The target is the cyanophage baseplate Pam3 plug gp18 domain-containing protein: MREIPLRAIPNQRLAVTLDDANWLITVKTARNMMLCDIQRDDVMVIQGSRLIPNAPLIPYACLGSTGNFAVLTEQDELPWWEHFESTQTLIYWGNDDRSETHPAGD

The starting design is an 81-residue minibinder: QNLADFLKNIDKDLGGIVARSKSPSGKIRVALIFLVIDEDGEISFVPEIHELLDDGTYGPAEDEKEFKDYNEAYAWAKENV

Computed backbone of the complex, before any changes:
């Protein structure tokens, strides 16, 4: 399990290599909510999806056998950019960590 | 610094829209400026032009350009939205 450092800014894009895959993560605001796009190896996996708290961002049907992401929040608060450098943390886990990593209920 | 200028513009627009326009046909466009961080930690600013959809989300990027300077990114966003 790895922490992916987000800045406390509303619209950001991060390139990161995780488990031999090139991930591009976009986080953006729309009205009073946050959306995300996730690409793996230049293929869009999710696009314009609502950032949800404490749950895998990539649905299992889209994922196959690759890793996943979650935004950890306190008390299931909705993800919001002002908290990304304090109480809300983006995490990644790979399939090798799946037996030990559980985003919900941690 | 450029990050401070970025944050200053976001707080006032609710939801991070730095510019908007309306076409004669009624299509509403918005400009968003993304802070882009590469794996080496190097920062760039990417304004993107999007249609604002009726549900408050965005269509695909219609235009974009990468800048190292925030003020240039902001000027481009205002000119091209």

At the site, the binder's second strand pairs with a target strand, Leu35 and Ile37 making backbone hydrogen bonds to target Asn11, Arg13 and Ala15. The first helix covers target Ile9, and loops reach target Thr29 and Ala30. Residues are the binder's unless marked as the target's. All structures and binding effects come from computation, not experiment. Each mutant is made from and compared with the template, the best design so far.

The first mutant is F34Y/L35D. Phe34 rests against target Asn11, Gln12, Thr26 and Lys28, and Leu35 against target Ile9. After these edits, the predicted affinity is much lower. The binder can no longer be placed reliably on the target. Burying aspartate against isoleucine is a likely cause, although the tyrosine may contribute.

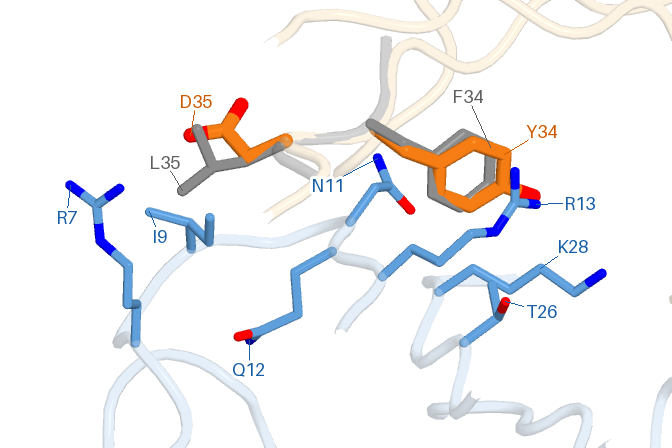
F34Y/L35D, with old side chains in gray, new ones in orange, and target residues, including Ile9, Asn11, Gln12 and Lys28, in blue. Dashes in these pictures mark polar contacts in a single prediction; the text counts only contacts that most of the models share.

L7V/E39F changes Leu7, which contacts target Ile9, and Glu39, which lies along target Ala15, Val16 and Thr17 and hydrogen-bonds to the last. With these edits, binding is predicted to improve, and the mutant becomes the template. Val7 only grazes target Ile9, while Phe39 covers target Ala15, Val16 and Asn22. A ring on this largely nonpolar patch may outweigh the lost hydrogen bonds, but neither edit is tested alone.

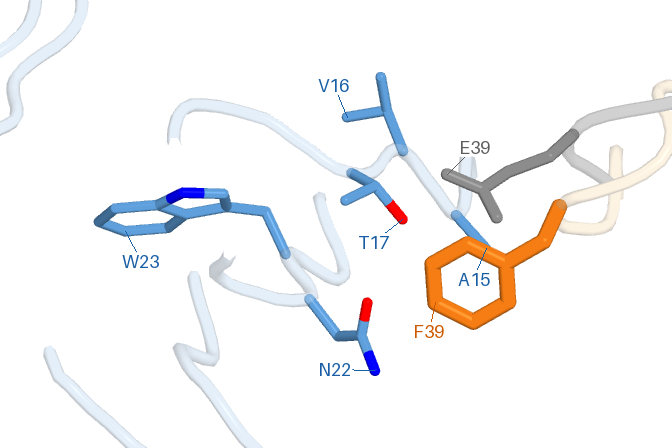
E39F beside target Ala15, Val16, Thr17, Asn22 and Trp23.

Consider I33F, at a second-strand residue that just brushes target Asn11. Relative to the template, the computed affinity is lowered. Phe33 adds no contact, and Tyr58 loses its hold on target Thr29, suggesting that the larger side chain shifts the fit elsewhere.

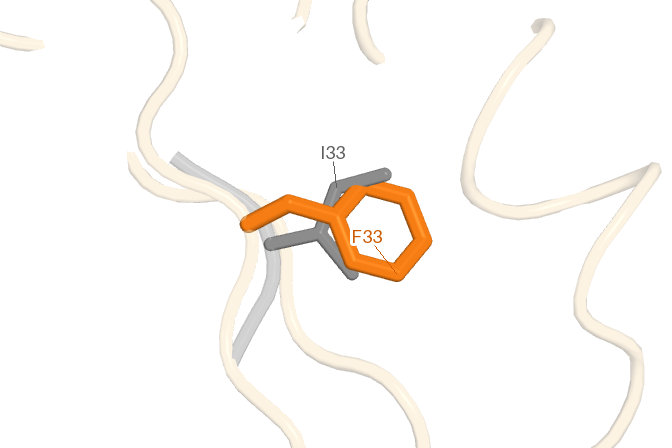
I33F, with no target residue near enough to draw.

In L32T/V36Q, the original Leu32 and Val36 lightly touch target Asn11 and Arg13, respectively. The pair probably leaves the design binding about as tightly in the model, and is not kept. Gln36 hydrogen-bonds to target Arg13, but Tyr58 parts from target Thr29 and Ala30, so gain and loss may cancel.

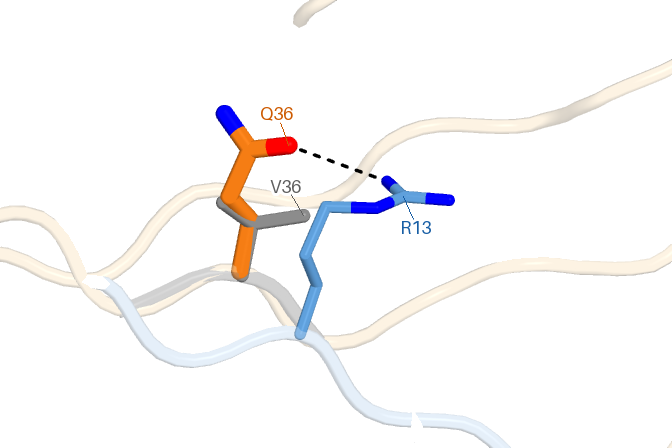
V36Q beside target Arg13.

F6I replaces a first-helix ring that leans on target Ile9. By the model's reckoning, this mutant is a stronger binder than the template, and takes its place. Ile6 keeps the contact, Val7 reaches target Trp81, and the Gly16 backbone hydrogen-bonds to target Asn11. The smaller side chain may let the helix and the following loop settle closer.

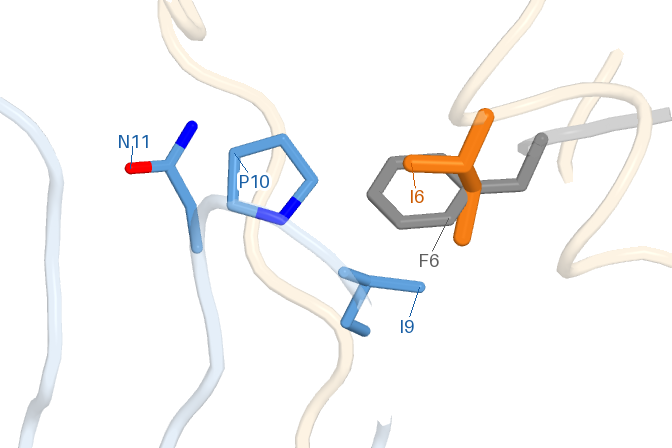
F6I beside target Ile9, Pro10 and Asn11.

A61P alters a loop residue with no lasting target contact. The edit can be called neutral for predicted binding, and is set aside. Pro61 also stays clear of the target, and the loss of contacts from Leu3 to target Ile9 and Val7 to target Trp81 has no evident cost.

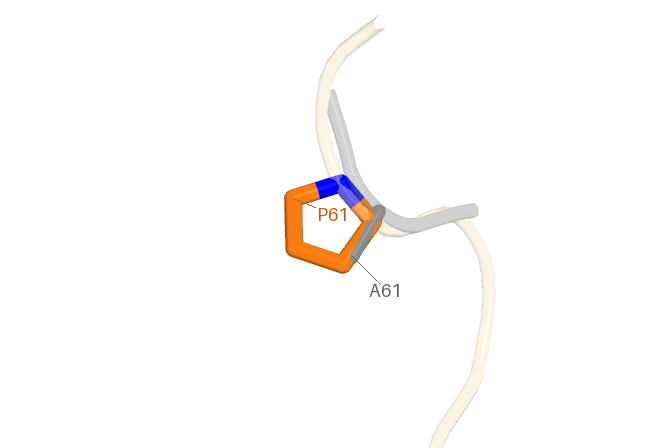
A61P, with no target residue within drawing range.

S25E concerns another loop residue off the interface. After this edit, the modelled affinity is about the same, and the template stands. Glu25 finds no steady partner on the target, which probably explains why its charge is tolerated.

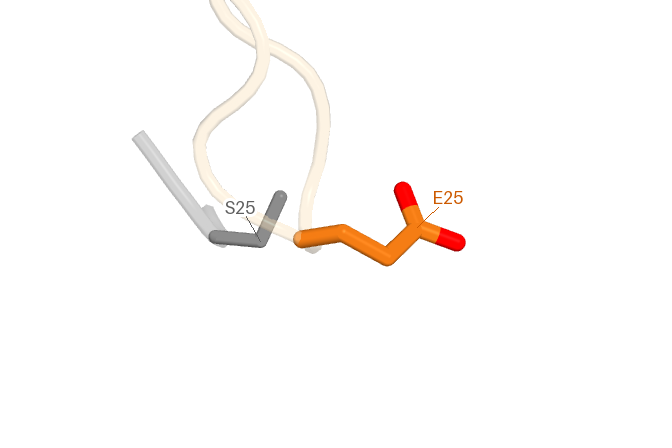
S25E, with no target residue close enough to show.

I10F/I33F replaces Ile10, which sits against target Pro10 and Trp81, and Ile33, which skims target Asn11. With both edits made, binding is expected to improve, and both are carried forward. Phe10 and Val7 now meet target Ile9, Val7 also meets target Arg7, and Lys12 reaches target Pro10, while Phe33 remains marginal. Since I33F alone was unfavorable in an earlier template, repacking around Phe10 is a plausible cause, though the edits may act together.

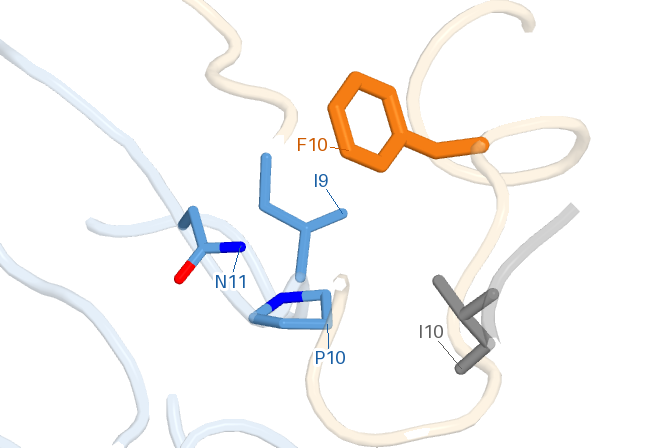
I10F beside target Ile9, Pro10 and Asn11, with the old binder laid onto the new pose.

Consider F33Y, which adds a hydroxyl to a ring in scant contact with target Asn11. The predicted affinity is sharply lowered. The Tyr33 backbone gains a hydrogen bond to target Asn11 as Gly15 loses its own. This exchange hardly explains so large a drop; the hydroxyl may fit poorly within the binder itself.

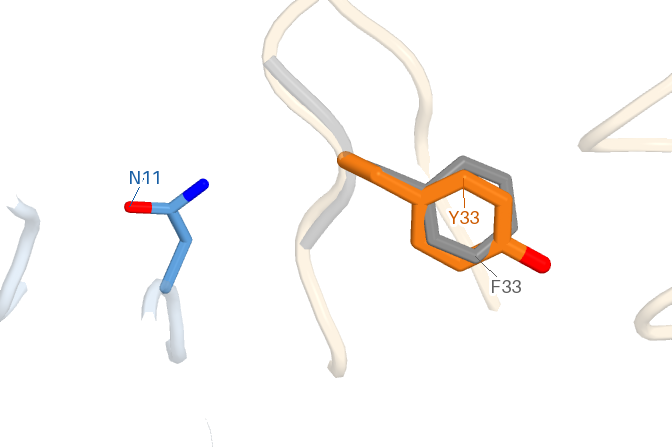
F33Y beside target Asn11.

F33E/F39E removes the ring near target Asn11 and the one covering target Ala15, Val16 and Asn22. In the model, this leaves the design binding far less tightly. Glu39 recovers the hydrogen bonds to target Thr17 and the Glu33 backbone bonds to target Asn11, but Phe10 leaves target Ile9. The new polar contacts apparently cannot replace nonpolar packing at one or both positions.

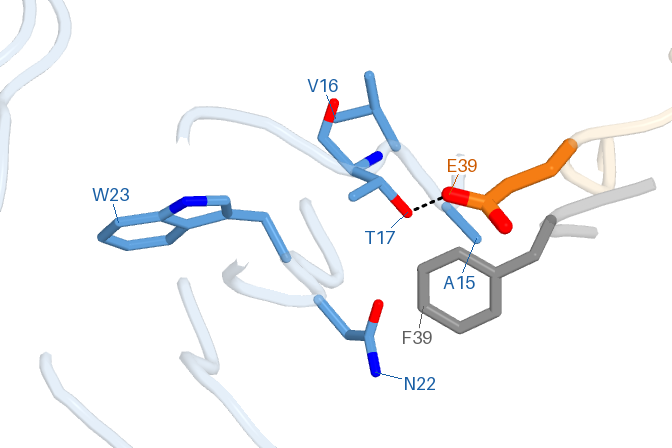
F39E beside target Ala15, Val16, Thr17 and Asn22.

L35W/T57M enlarges Leu35, which contacts target Ile9 from the paired strand, and Thr57, which grazes target Ala30, Met33 and Leu35. The model makes this mutant a much weaker binder than the template. Trp35 keeps the pairing and adds target Arg7 and Gln12, and Met57 settles on target Ala30 and Leu35. However, Val7, Lys12 and Asp54 lose target Arg7, Pro10 and Arg31, respectively, so the added bulk may displace other parts of the interface.

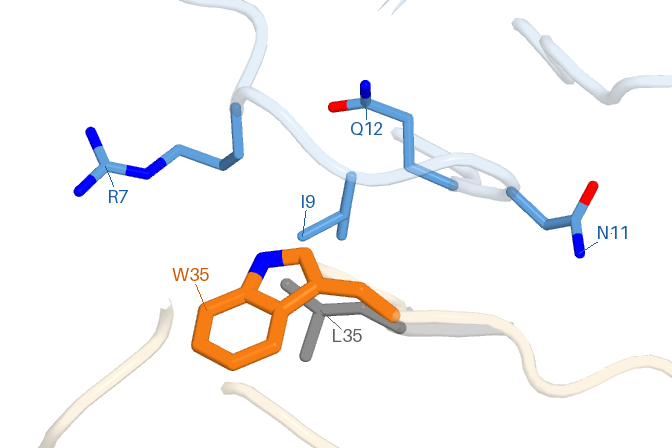
L35W among target Arg7, Ile9, Asn11 and Gln12.

F39S/D55E changes Phe39, on target Ala15, Val16 and Asn22, and Asp55, at the fringe of target Arg31. The pair counts as a heavy loss for predicted binding. Ser39 scarcely reaches target Ala15, while Glu55 is as peripheral as the aspartate was. Uncovering the patch beneath the ring seems the likelier cause.

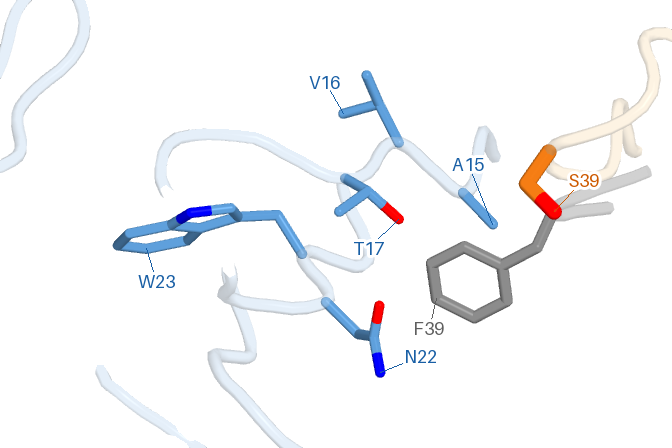
F39S beside target Ala15, Val16 and Asn22.

In D38V/T57M, Asp38 starts in faint contact with target Ala15, and Thr57 with target Ala30, Met33 and Leu35. After the edits, the computed affinity is much lower. Val38 presses on target Ala15 and Met57 on target Ala30 and Leu35, but Phe39 loses target Ala15. Valine may compete with the ring, or the fault may lie with Met57, also present in L35W/T57M.

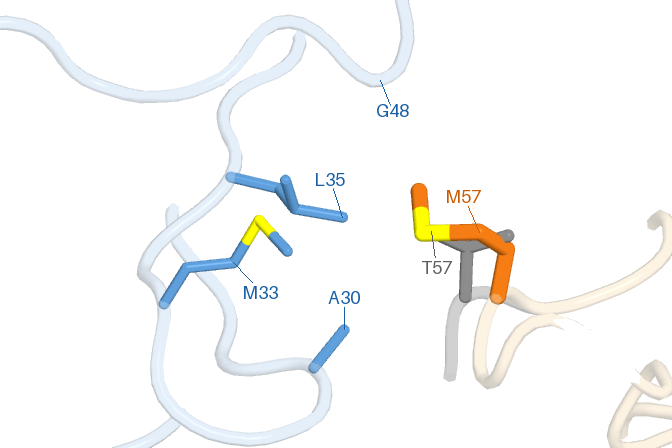
T57M beside target Ala30, Met33, Leu35 and Gly48.

G16K/F39S alters Gly16, whose backbone hydrogen-bonds to target Asn11, and Phe39, on the patch around target Val16. With both edits made, binding is predicted to be severely compromised. Lys16 merely brushes target Asn11 and Thr29, Ser39 vacates most of the patch, and Gly15 loses its bond to target Thr29. The loop may need glycine's flexibility, although the missing ring could suffice to explain the result.

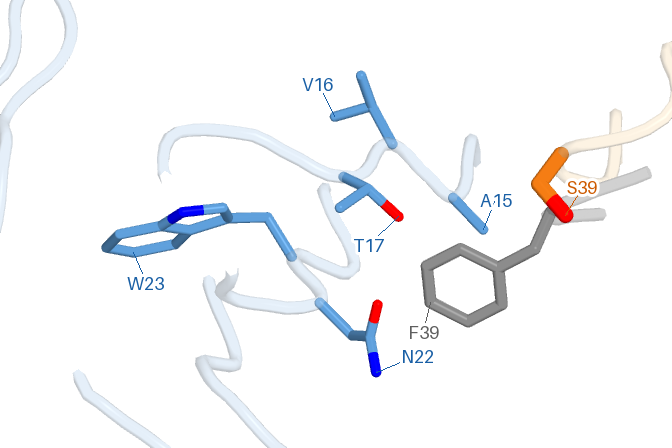
F39S with target Ala15, Val16, Thr17, Asn22 and Trp23.

Consider K12Q/F34L, where Lys12 lies against target Pro10 and Trp81, and Phe34 against target Asn11, Gln12, Thr26 and Lys28. The modelled affinity falls far below the template's. Gln12 of the binder holds no steady contact, and Leu34 meets only target Asn11 and Arg13. Lysine's long aliphatic stem and phenylalanine's broad face probably cover surfaces that the replacements cannot.

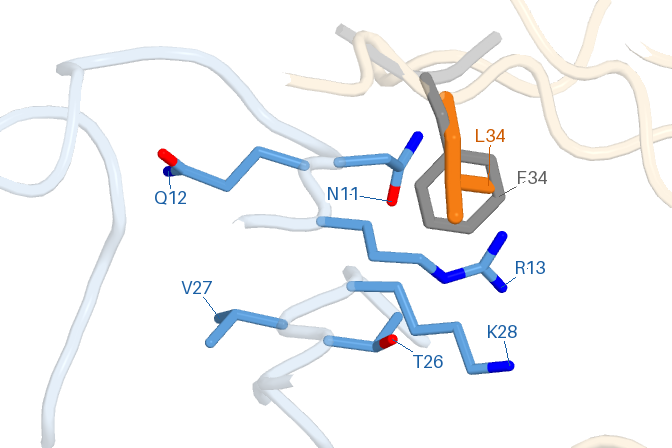
F34L among target Asn11, Gln12, Arg13, Thr26 and Lys28.

L3D/F33E changes Leu3, which lies against target Arg7 from the first helix, and Phe33, just within reach of target Asn11. These edits are expected to leave the design binding much less tightly. Asp3 makes no lasting contact, despite a charge that could pair with arginine, and Glu33 remains peripheral. Val7, Lys12 and Gly15 also lose target Arg7, Pro10 and Thr29, respectively. Placing charges at two nonpolar positions may loosen both the helix's contact with the target and the binder's own packing.

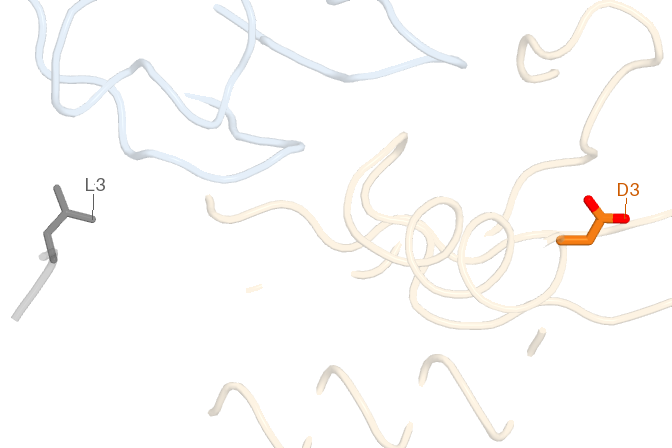
L3D, with the old binder laid onto the new pose and no target residue near enough to draw.

F33Q/V36Y replaces Phe33, at the edge of target Asn11, and Val36, which rests on target Arg13. By the model's reckoning, this mutant is a far weaker binder than the template. Tyr36 spans target Arg13 and Ala15 and Gln33 stays marginal, while Val7, Phe10 and Lys12 slip from target Arg7, Ile9 and Pro10. A more polar residue at position 33 may again unsettle the binder, though an effect of Tyr36 cannot be excluded.

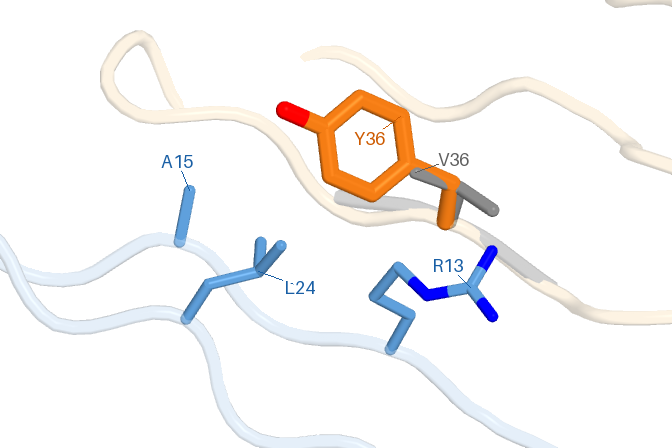
V36Y beside target Arg13, Ala15 and Leu24.

G56P/Y58V changes two residues in one loop. Gly56 skims target Ala30 and Arg31, while Tyr58 covers target Thr29 and Ala30 and hydrogen-bonds to the threonine's backbone. The pair counts as a large loss for predicted binding. Pro56 sits more fully against target Ala30 and Arg31, but Val58 has no steady partner. Valine lacks tyrosine's reach and hydroxyl, which may account for the loss, and proline may also restrict the shape of the loop.

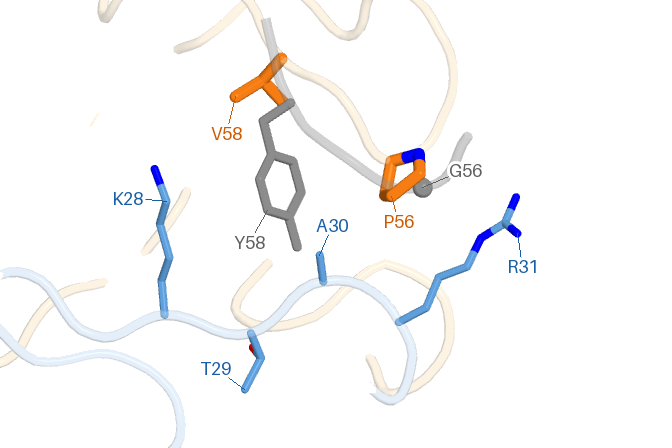
G56P/Y58V beside target Lys28, Thr29, Ala30 and Arg31.

In V7E/K12G, the original Val7 contacts target Arg7 and Ile9, and Lys12 contacts target Pro10 and Trp81. After these edits, the computed affinity is much lower. Glu7 still meets target Ile9 but brings its negative charge near target Glu85, and Gly12 only brushes target Trp80. Charge repulsion and the missing lysine side chain are both plausible causes, and this mutant does not separate them.

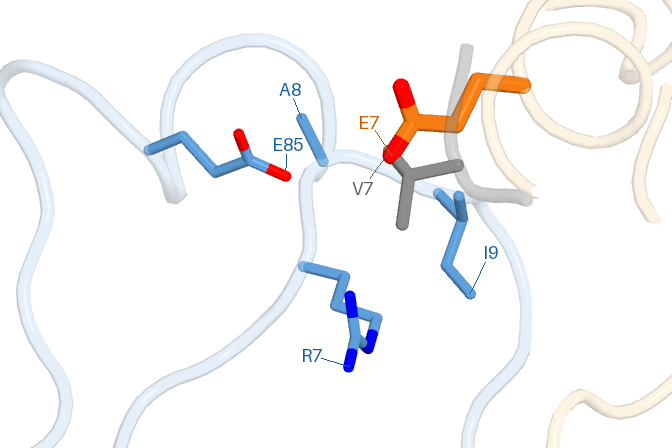
V7E beside target Arg7, Ala8, Ile9 and Glu85.

The best design overall is the template established by I10F/I33F, which differs from the start by F6I/L7V/I10F/I33F/E39F. It is predicted to bind far better than the starting design, and its interface is modelled with confidence.

Its sequence is: QNLADIVKNFDKDLGGIVARSKSPSGKIRVALFFLVIDFDGEISFVPEIHELLDDGTYGPAEDEKEFKDYNEAYAWAKENV

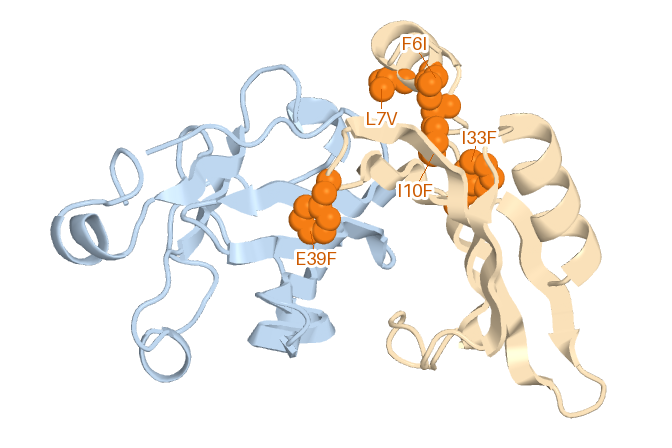
The whole final complex, with the target in pale blue, the binder in pale orange, and side chains that differ from the start as orange spheres.

The predictions favor a binder that pairs a strand with target Asn11, Arg13 and Ala15 through the backbone of positions 35 and 37, and surrounds that pairing with well-fitted, mostly nonpolar side chains. These include a broad ring at 34 against target Asn11, Gln12, Thr26 and Lys28, leucine at 35 against target Ile9, and phenylalanine at 39 over target Ala15, Val16 and Asn22. Val36 and a salt bridge from Glu48 engage target Arg13, although no mutant tests the salt bridge.

Around target Arg7, Ile9, Pro10 and Trp81, the favored combination is aliphatic residues at 3, 6 and 7, phenylalanine at 10 and a long side chain such as lysine at 12. Glycines at 15 and 16 supply backbone hydrogen bonds to target Asn11, and Tyr58 provides both packing and a hydrogen bond at target Thr29. Position 33 has little contact with the target, yet seems best kept nonpolar, with phenylalanine favored only in a design that also carries Phe10.

The predictions argue against acidic residues at 3, 7 or 35, polar groups at 33, small or polar replacements for the rings at 34, 39 and 58, and extra bulk at 35, 36 or 57. Most of these warnings come from paired edits, so they are less certain for any single position. The loop edits away from the interface, at 25 and 61, make little difference. At the interface, the model gives little reward for a new contact when established ones are lost with it.